# Designing a minibinder for a DUF1917 protein

The target is a DUF1917 domain-containing protein from Chloroflexota, possibly a single domain of it: MPTDDNGNTQRSDQPDLDLIARVQRARLEHDAAARPSAVSAVYWIEVKRGAEHGGPAPTARAGQWVLHTTVAAVDALWAQVKAATERGQLGYKAKVSTASRGGASAPDDRMICVLTYDADDAADTARVRAVLTEIGADGAWTYARVRG

The starting design is a 93-residue minibinder: SNFSEEEKKEIRRLIKEFMREFRRALRVFKRKPRRELRRIRREVRRLARAGNLEEARKKFAIYESKKVLYPEAITDLKNFVNGRAEHINKQLQ

Predicted starting complex, target first:
């Protein structure tokens, strides 16, 4: 039998890679319809820019616009951010916290994060901020590097 | 709850077994991105030495982006699995 010593051999990697693929598919299916106010089975719900829209891939200086909101408001805001991300109007990825997010935040607090490819591209980060207002996802957004 | 004590024990056992399998699979999954990043870096060096600077720059941009995206994908997988396991375990209490 091959060893489980992190796969320095290639003899038995396929079952492990199949498991990862199944988890990735389960994640996509879960997040497609998940409401951040109702879901507690994951820490974050995520969405990526639609592959057909292009746009720059992240650099080491990737940043994010962060909004704190409430359980009552989060589903409507997330729906707008999700759709805009998928359409290529924002950055390369967005995510929203659920009740299960770690940390000591208030139970009613939810975070929406809109990731931008490079914090040093001020024109792009400002553009993304303006789109958030345009789509009706306004609020007290703050910007920070992701620290990837 | 909707489960008998016997069913709860079995579900906990299955979660533990899955978590072992997932941790092993994640170690295997990490090897491919590591090898790919080394391969791309070598290709960048080869192109640069050959004077193909424009192609070298294009490959380097791909390398930089993957260095961001691969750790994000690993973290995302871990968080999804850990969150779901935690959720199920809470429902069995």
């Amino acid at each position: 039998m091959p060893t489980d010593d992190n796969g320095n051999t290639q003899r038995s990697d396929q079952p492990d890679l199949d498991l990862i693929a199944r988890v990735q598919r389960a994640r996509l299916e879960h997040d497609a319809a998940a409401r951040p106010s109702a879901v507690s089975a994951v820490y974050w719900i995520e969405v990526k820019r639609g592959a057909e829209h292009g746009g720059p891939a992240p650099t080491a200086r990737a940043g994010q616009w962060v909004l704190h909101t409430t359980v009552a408001a989060v589903d409507a805001l997330w729906a707008q951010v999700k759709a805009a991300t998928e359409r290529g109007q924002l950055g390369y990825k967005a995510k929203v916290s659920t009740a299960s997010r770690g940390g000591a935040s208030a139970p009613d607090d939810r975070m929406i994060c809109v990731l931008t490819y490079d914090a040093d591209d001020a024109a792009d980060t400002a553009r993304v901020r303006a789109v958030l207002t345009e789509i009706g996802a306004d609020g007290a957004w703050t910007y920070a590097r992701v620290r990837g | 709850s909707n489960f008998s004590e016997e069913e709860k024990k079995e579900i906990r056992r299955l979660i533990k077994e899955f978590m072992r399998e997932f941790r092993r699979a994640l170690r295997v999954f990490k090897r491919k991105p590591r090898r790919e990043l080394r391969r791309i870096r070598r290709e960048v060096r080869r192109l640069a030495r050959a004077g193909n600077l424009e192609e070298a720059r294009k490959k380097f941009a791909i390398y930089e982006s993957k260095k961001v995206l691969y750790p994000e994908a690993i973290t995302d997988l871990k968080n999804f699995v850990n969150g779901r396991a935690e959720h199920i375990n809470k429902q069995l209490q």

The site on the target centers on a helix presenting Leu17, Leu19, Ile20 and Val23, with Asp13 and Asp16 at one end and Arg27 and His30 at the other. It extends to a loop from Ser40 to Tyr43, another around Pro58, and the strand residues Tyr92 and Lys93. The binder meets this surface with two helices. Everything said here about structure and binding comes from computational prediction, not measurement.

Each variant carries two binder mutations and is compared with the working design, the best one so far.

## The Tyr92–Lys93 patch and the facing helices

The first variant, Ile40 to Leu with Tyr70 to Asp, is predicted to weaken binding greatly. Neither original residue has steady contact with the target, nor does Leu40. Asp70 forms a salt bridge with target Lys93, but binder Glu72 loses its bonds to Lys93 and Tyr92, and binder Leu69 leaves target Pro58. The new carboxylate may compete for a lysine that already has partners, so an added salt bridge need not be a net gain.

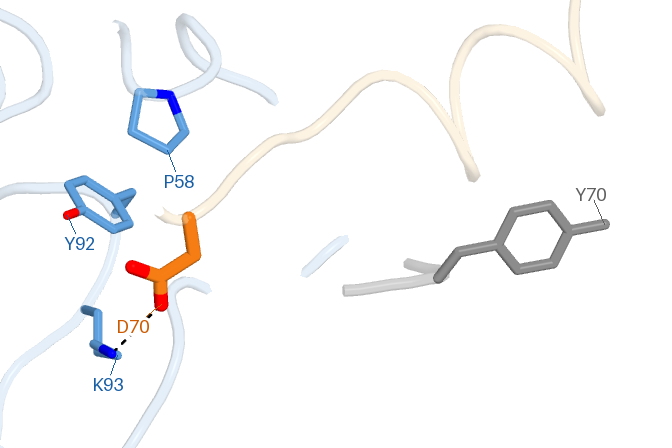
Tyr70 to Asp near target Pro58, Tyr92 and Lys93, with the old binder laid onto the new pose, the old side chain gray, the new one orange and target residues blue. In every panel, a dashed line is a polar contact in that particular model; a bond that most other predictions lack is treated as absent in the text.

With Glu21 to Tyr and Phe22 to Val, predicted affinity falls sharply. In the working design, Glu21 only grazes target Leu19, while Phe22 packs against target Ile20 and Val23. The variant cannot be placed reliably, so its contacts are unknown. Valine may be too short to cover that hydrophobic surface, although the tyrosine could also contribute.

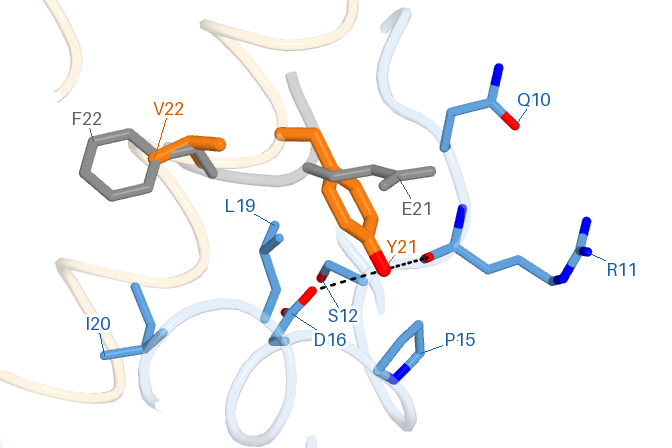
Glu21 to Tyr and Phe22 to Val, with target Asp16, Leu19 and Ile20.

Combining Glu72 to Met with Asp76 to Leu is predicted to weaken binding severely. Both original acids pair with target Lys93. Glu72 also hydrogen-bonds to target Tyr92, and Asp76 makes a backbone hydrogen bond with target Arg27. Again no dependable binding arrangement emerges. Removing Asp76 should relieve repulsion from nearby target Glu46, but two nonpolar replacements leave the lysine without either partner, probably the greater cost.

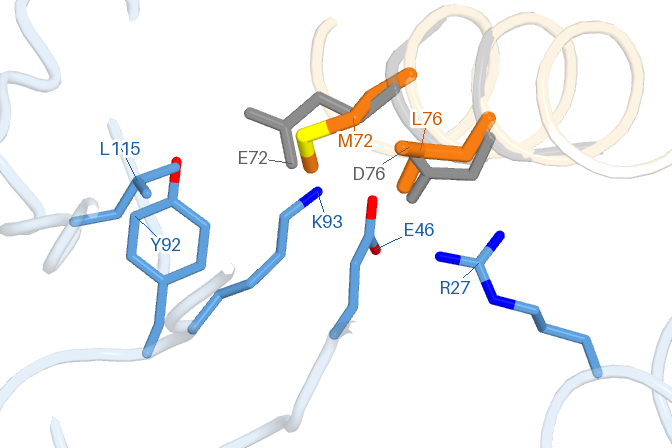
Glu72 to Met and Asp76 to Leu, laid onto the earlier design's pose, with target Arg27, Glu46, Tyr92 and Lys93.

Val68 to Gln together with Gly83 to Leu brings a large decrease in predicted affinity. Val68 originally rests on target Pro58 and Thr59, and Gly83 lightly touches the target's Ala41–Tyr43 stretch. This variant's placement is also uncertain. Glutamine may suit the nonpolar proline ring poorly, or leucine may crowd the loop.

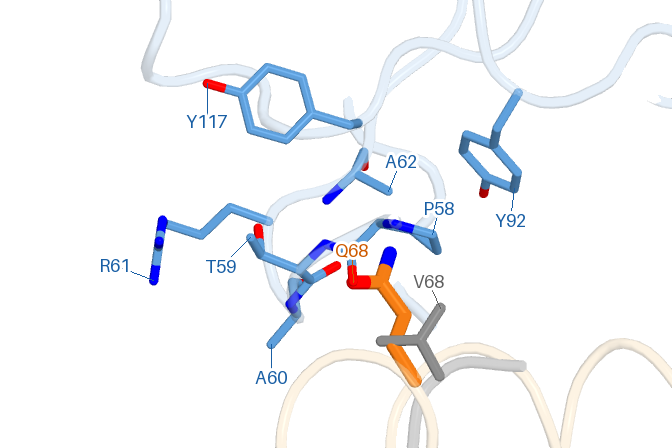
Val68 to Gln, laid onto the earlier design's pose, with target Pro58, Thr59 and Tyr92.

The variant with Glu72 to Leu and Gly83 to Ser is predicted to bind far more weakly. Leu72 gives up the bonds to target Tyr92 and Lys93 and merely brushes Val146. Ser83 packs against target Val42 and Tyr43, but the binder shifts, and its Arg24 and Ala25 lose contact with target Asp16. Mutations in helix 2 can thus disturb the fit of helix 1.

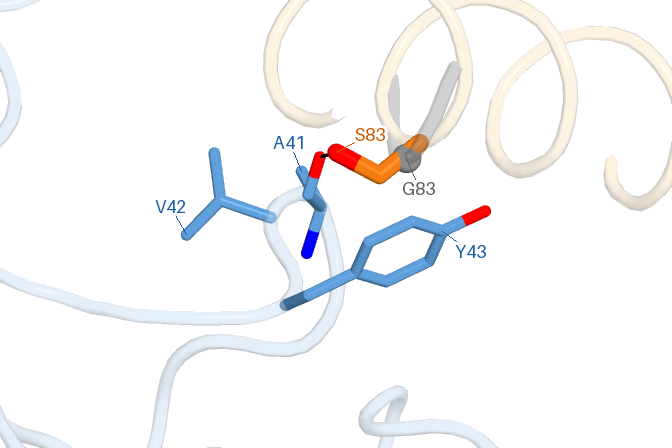
Gly83 to Ser beside target Ala41, Val42 and Tyr43.

Predicted affinity drops steeply for Arg24 to Lys with Glu72 to Tyr. Lys24 lies against target Pro15 instead of bridging to Asp16, and Tyr72 leans on target Val146 and Arg147 instead of bonding to Tyr92 and Lys93. The binder shifts here too. Lysine keeps arginine's charge but lacks its broad hydrogen-bonding group, which may matter here. The starting sequence remains the working design.

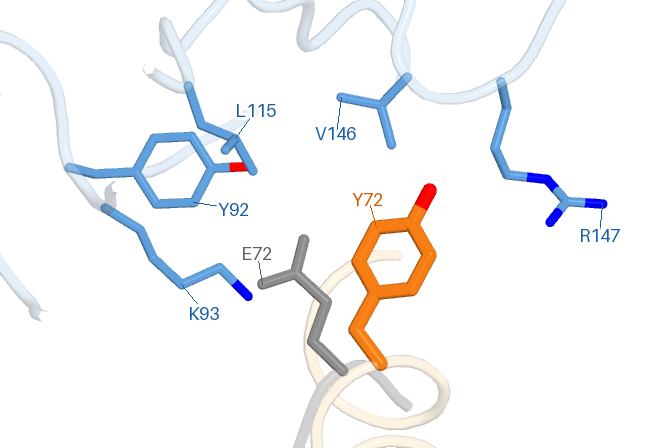
Glu72 to Tyr among target Tyr92, Lys93, Val146 and Arg147.

## The Ala41 loop and the hydrophobic center

Ala73 to Leu with Arg84 to Ile is predicted to strengthen binding. Leu73 just reaches target Gln24, where alanine had no steady contact. Ile84 loses the arginine's packing against target Ala41 and Val42 but keeps the backbone-to-backbone hydrogen bond with Ala41, which needs no particular side chain. Elsewhere, binder Leu26 settles onto target Ile20, and binder Asp76 moves its salt bridge from target Lys93 to Arg27. The benefit may come from this overall reseating and cannot be assigned to one mutation. Both are carried into the new working design.

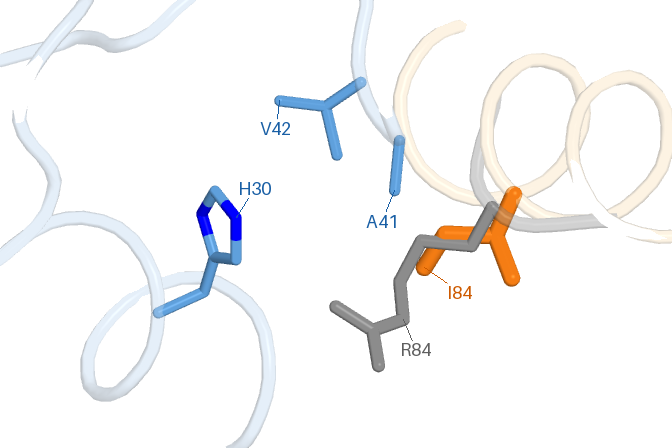
Arg84 to Ile beside target His30, Ala41 and Val42.

Pairing Phe18 to Leu with Arg35 to Leu lowers predicted affinity substantially. Position 35 has no steady target contact with either side chain. Phe18 packs on target Leu19, and the smaller leucine loses that contact. Further along helix 1, binder Arg24 and Val28 let go of target Asp16 and Asp13, respectively. Hydrophobicity alone seems insufficient at position 18, where the ring's reach may help seat the helix.

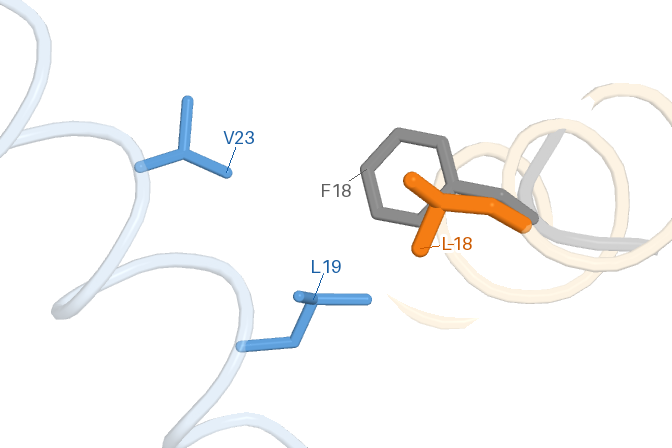
Phe18 to Leu near target Leu19 and Val23.

Leu26 to Ile with Asn82 to Tyr leaves predicted affinity about the same. Isoleucine covers target Ile20 as leucine does, and Tyr82, like the asparagine, scarcely touches target Tyr43. Other contacts are traded, with binder Asp76 returning from target Arg27 to Lys93. Both positions appear tolerant of these mutations, but neither is kept.

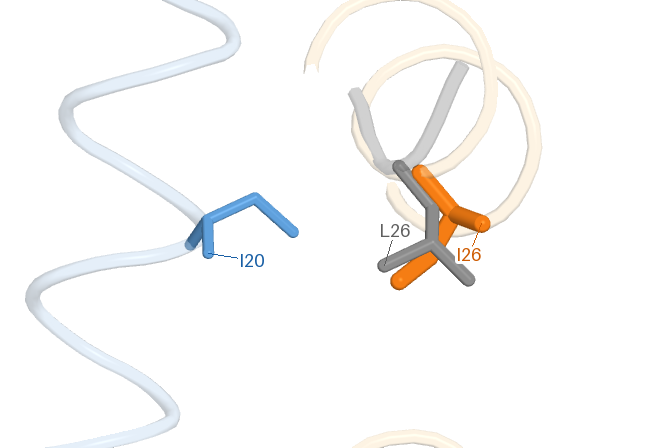
Leu26 to Ile next to target Ile20.

A large loss of predicted affinity follows Phe29 to Gln with Phe80 to Leu. Gln29 still touches target Ile20 but no longer Leu17. Phe80 spans target Val23, Ala26, Arg27, His30 and Val42, whereas Leu80 retains only Arg27 and Val42. Binder Arg24 also loses its bridge to target Asp16. Broad aromatic rings probably cover these surfaces better than smaller or polar side chains, though each mutation's share is unknown.

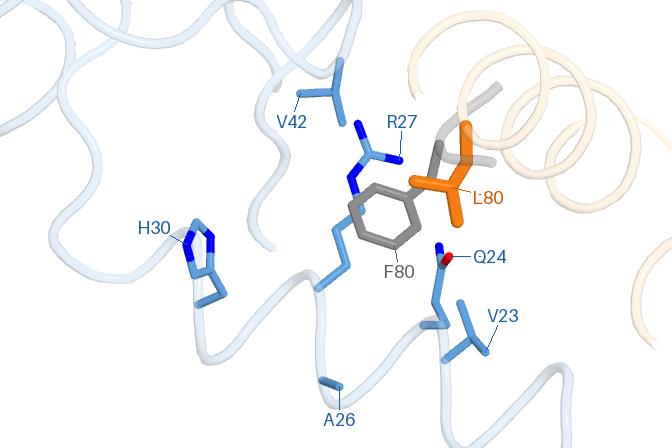
Phe80 to Leu among target Val23, Ala26, Arg27, His30 and Val42.

## Around Tyr43 and Pro58

Gly83 to Lys with Glu86 to His is predicted to weaken binding. Lys83 packs along target Ala41, Val42 and Tyr43 and hydrogen-bonds to target Ser100. However, His86 loses the glutamate's hydrogen bond to Tyr43, and binder Arg24 and Ala25 come away from target Asp16. Leucine, serine and lysine at position 83 have all accompanied predicted losses, so glycine may allow a closer approach, though each had a potentially disruptive partner mutation.

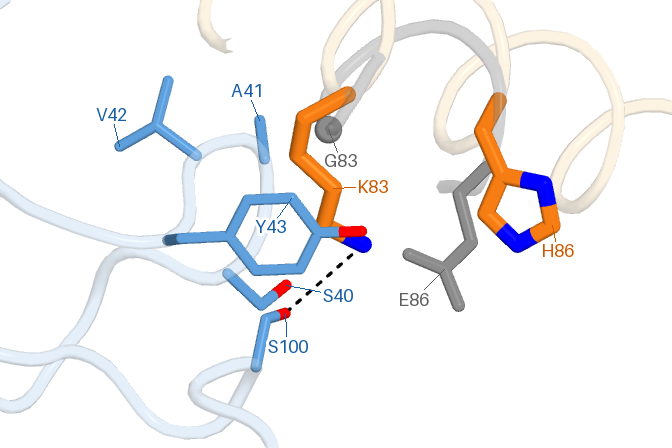
Gly83 to Lys and Glu86 to His, with target Ala41, Val42, Tyr43 and Ser100.

Predicted affinity increases with Pro71 to Ser and Glu86 to Asp. Ser71 makes slight contact with target Arg147, where proline had no steady contact, and the shorter Asp86 preserves the hydrogen bond to target Tyr43. Binder Leu77 regains packing on target Val23, while binder Asp76 pairs with target Lys93 and now packs on Arg27. Proline lacks the backbone NH used in helical hydrogen bonding, so replacing it may let helix 2 settle better. A shorter acid may also lose less freedom on binding. These possibilities cannot be separated, and both mutations join the working design.

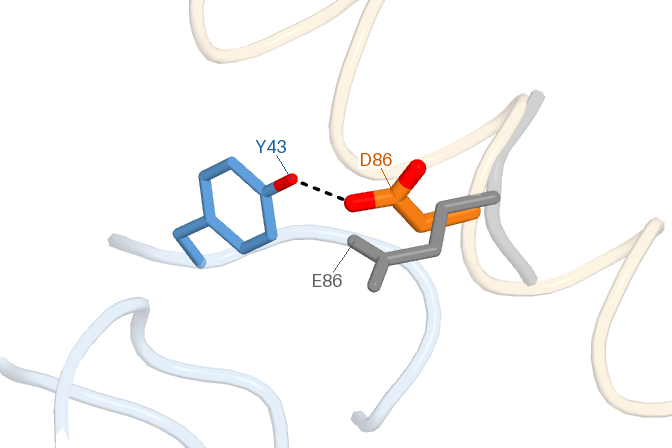
Glu86 to Asp beside target Tyr43.

For Val68 to Leu with His87 to Met, predicted affinity decreases. Met87 packs on target Ala41 just as histidine does. Leu68 keeps valine's contact with target Pro58 and reaches Arg147, while binder Glu72 loses the salt bridge it makes with that arginine in the working design. The longer side chain may interfere with this charge pair. Like the glutamine variant, this one is consistent with position 68 preferring a compact residue.

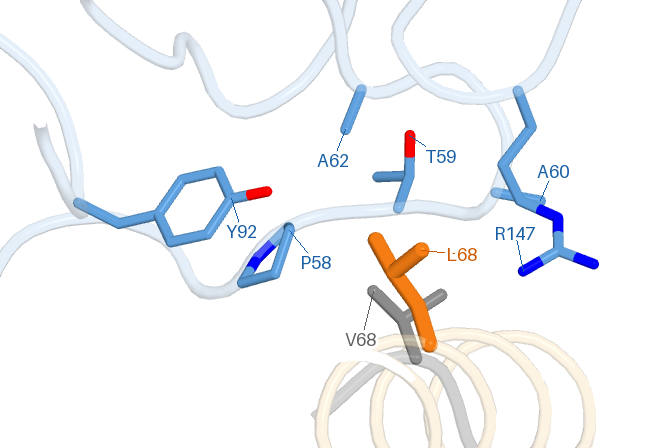
Val68 to Leu near target Pro58, Tyr92 and Arg147.

Ala25 to Ser with Glu72 to Tyr is predicted to weaken binding markedly. Ser25 keeps alanine's contacts with target Asp16, Leu19 and Ile20. Tyr72 packs on target Pro58, Tyr92 and Val146, but forfeits the hydrogen bond to Tyr92 and the salt bridges to Lys93 and Arg147. Every variant lacking Glu72 has fared much worse, each with a different partner mutation, which suggests that packing cannot replace a carboxylate in this basic patch.

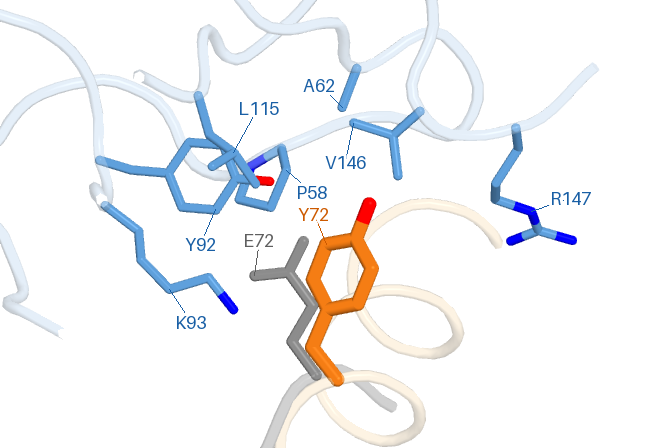
Glu72 to Tyr with target Pro58, Tyr92, Lys93, Val146 and Arg147.

## Along the target helix and its flank

The combination of Ala25 to Tyr and Arg31 to Lys cuts predicted affinity sharply. Tyr25 keeps alanine's contacts and adds target Pro15, but Lys31 fails to hold the arginine's salt bridge with target Asp13. Binder Arg24 loses target Asp16, and binder Val28 leaves both aspartates. The bulky ring may push the helices out of register, and lysine may again be a poor substitute for arginine.

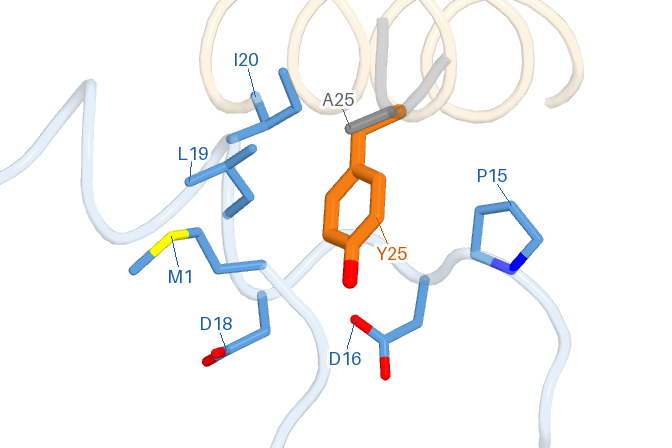
Ala25 to Tyr against target Pro15, Asp16, Leu19 and Ile20.

Ile15 to Val with Val28 to Ala produces little change in predicted affinity. Position 15 has no steady target contact before or after. Ala28 still packs on target Asp13 and Asp16 but no longer reaches Leu17, and binder Asp76 loses its packing on target Arg27. These contacts appear dispensable here, perhaps partly because binder Phe29 still covers Leu17. The working design stays as it is.

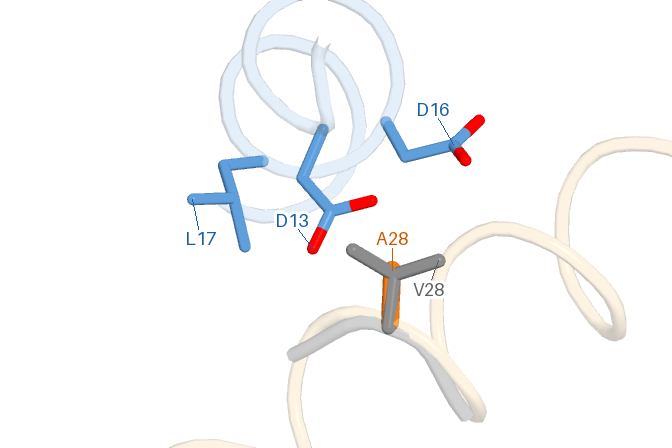
Val28 to Ala beside target Asp13, Asp16 and Leu17.

With Phe18 to Gly and Ser65 to Tyr, binding is predicted to be much weaker. Gly18 loses the contact with target Leu19, as leucine did, and glycine also tends to destabilize helices. Ser65 hydrogen-bonds to the backbone of target Pro58, whereas Tyr65 packs on Ala57 instead. Tyrosine has a hydroxyl too, but probably holds it too far out to make the same bond.

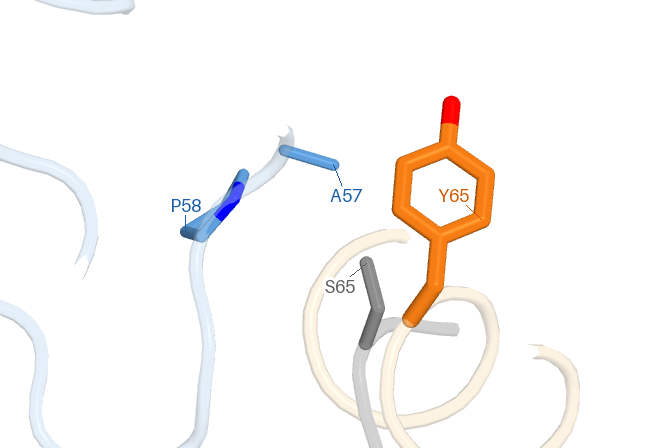
Ser65 to Tyr near target Ala57 and Pro58.

Phe22 to Val with Leu77 to Val is predicted to weaken binding greatly. Val22 touches target Leu19 instead of Ile20 and Val23. Val77 keeps target Gln24 but exchanges Val23 for Ile20. Both positions therefore leave Val23, and binder Phe29 also loses target Leu17. Together with the earlier Val22 variant, this suggests that the center needs large hydrophobic side chains.

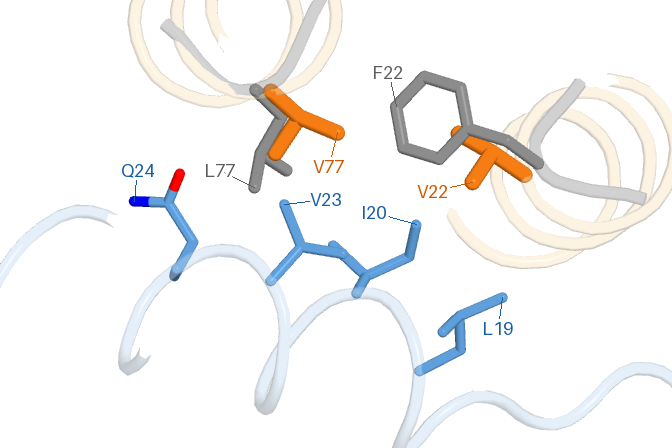
Phe22 to Val and Leu77 to Val, with target Leu19, Ile20, Val23 and Gln24.

## The whole interface

The best design overall carries Pro71 to Ser, Ala73 to Leu, Arg84 to Ile and Glu86 to Asp, all in helix 2. Its interface is modelled with confidence, and it is predicted to bind far more strongly than the starting design.

Its sequence is: SNFSEEEKKEIRRLIKEFMREFRRALRVFKRKPRRELRRIRREVRRLARAGNLEEARKKFAIYESKKVLYSELITDLKNFVNGIADHINKQLQ

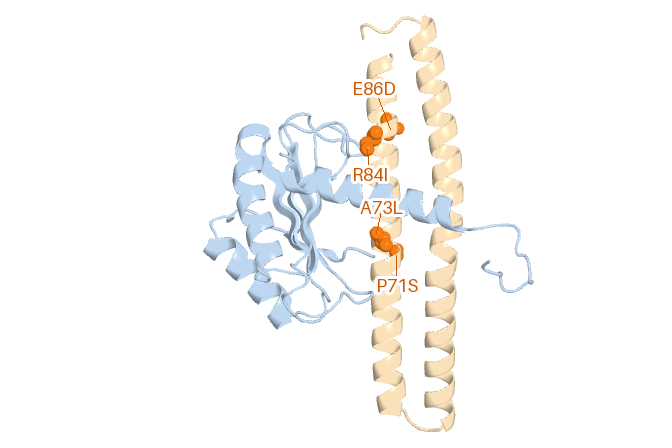
The final complex, with the target pale blue, the binder pale orange and the side chains that differ from the start as orange spheres.

Because mutations came in pairs, preferences at single positions remain inferences. On the target helix, the predictions favor large hydrophobic side chains: binder Phe18 over Leu19, Phe22 over Ile20 and Val23, Phe29 over Leu17 and Ile20, Leu77 over Val23, and Phe80 between the helix and Val42. Binder position 26 accepts leucine or isoleucine, and position 28 valine or alanine.

Around this center, they favor specific polar partners. Binder Arg24 and Arg31 meet target Asp16 and Asp13. Binder Glu72 engages target Tyr92, Lys93 and Arg147, with binder Asp76 sharing the lysine. Binder Asp86 bonds to target Tyr43, and Ser65 to the backbone of target Pro58. Close approaches seem to suit compact binder residues, namely Ala25, Val68 and Gly83, while binder position 84 holds target Ala41 through its backbone.

The predictions argue against shrinking the phenylalanines, removing the charge at position 72, swapping the interface arginines for lysines, or adding bulk or charge that displaces an existing pairing.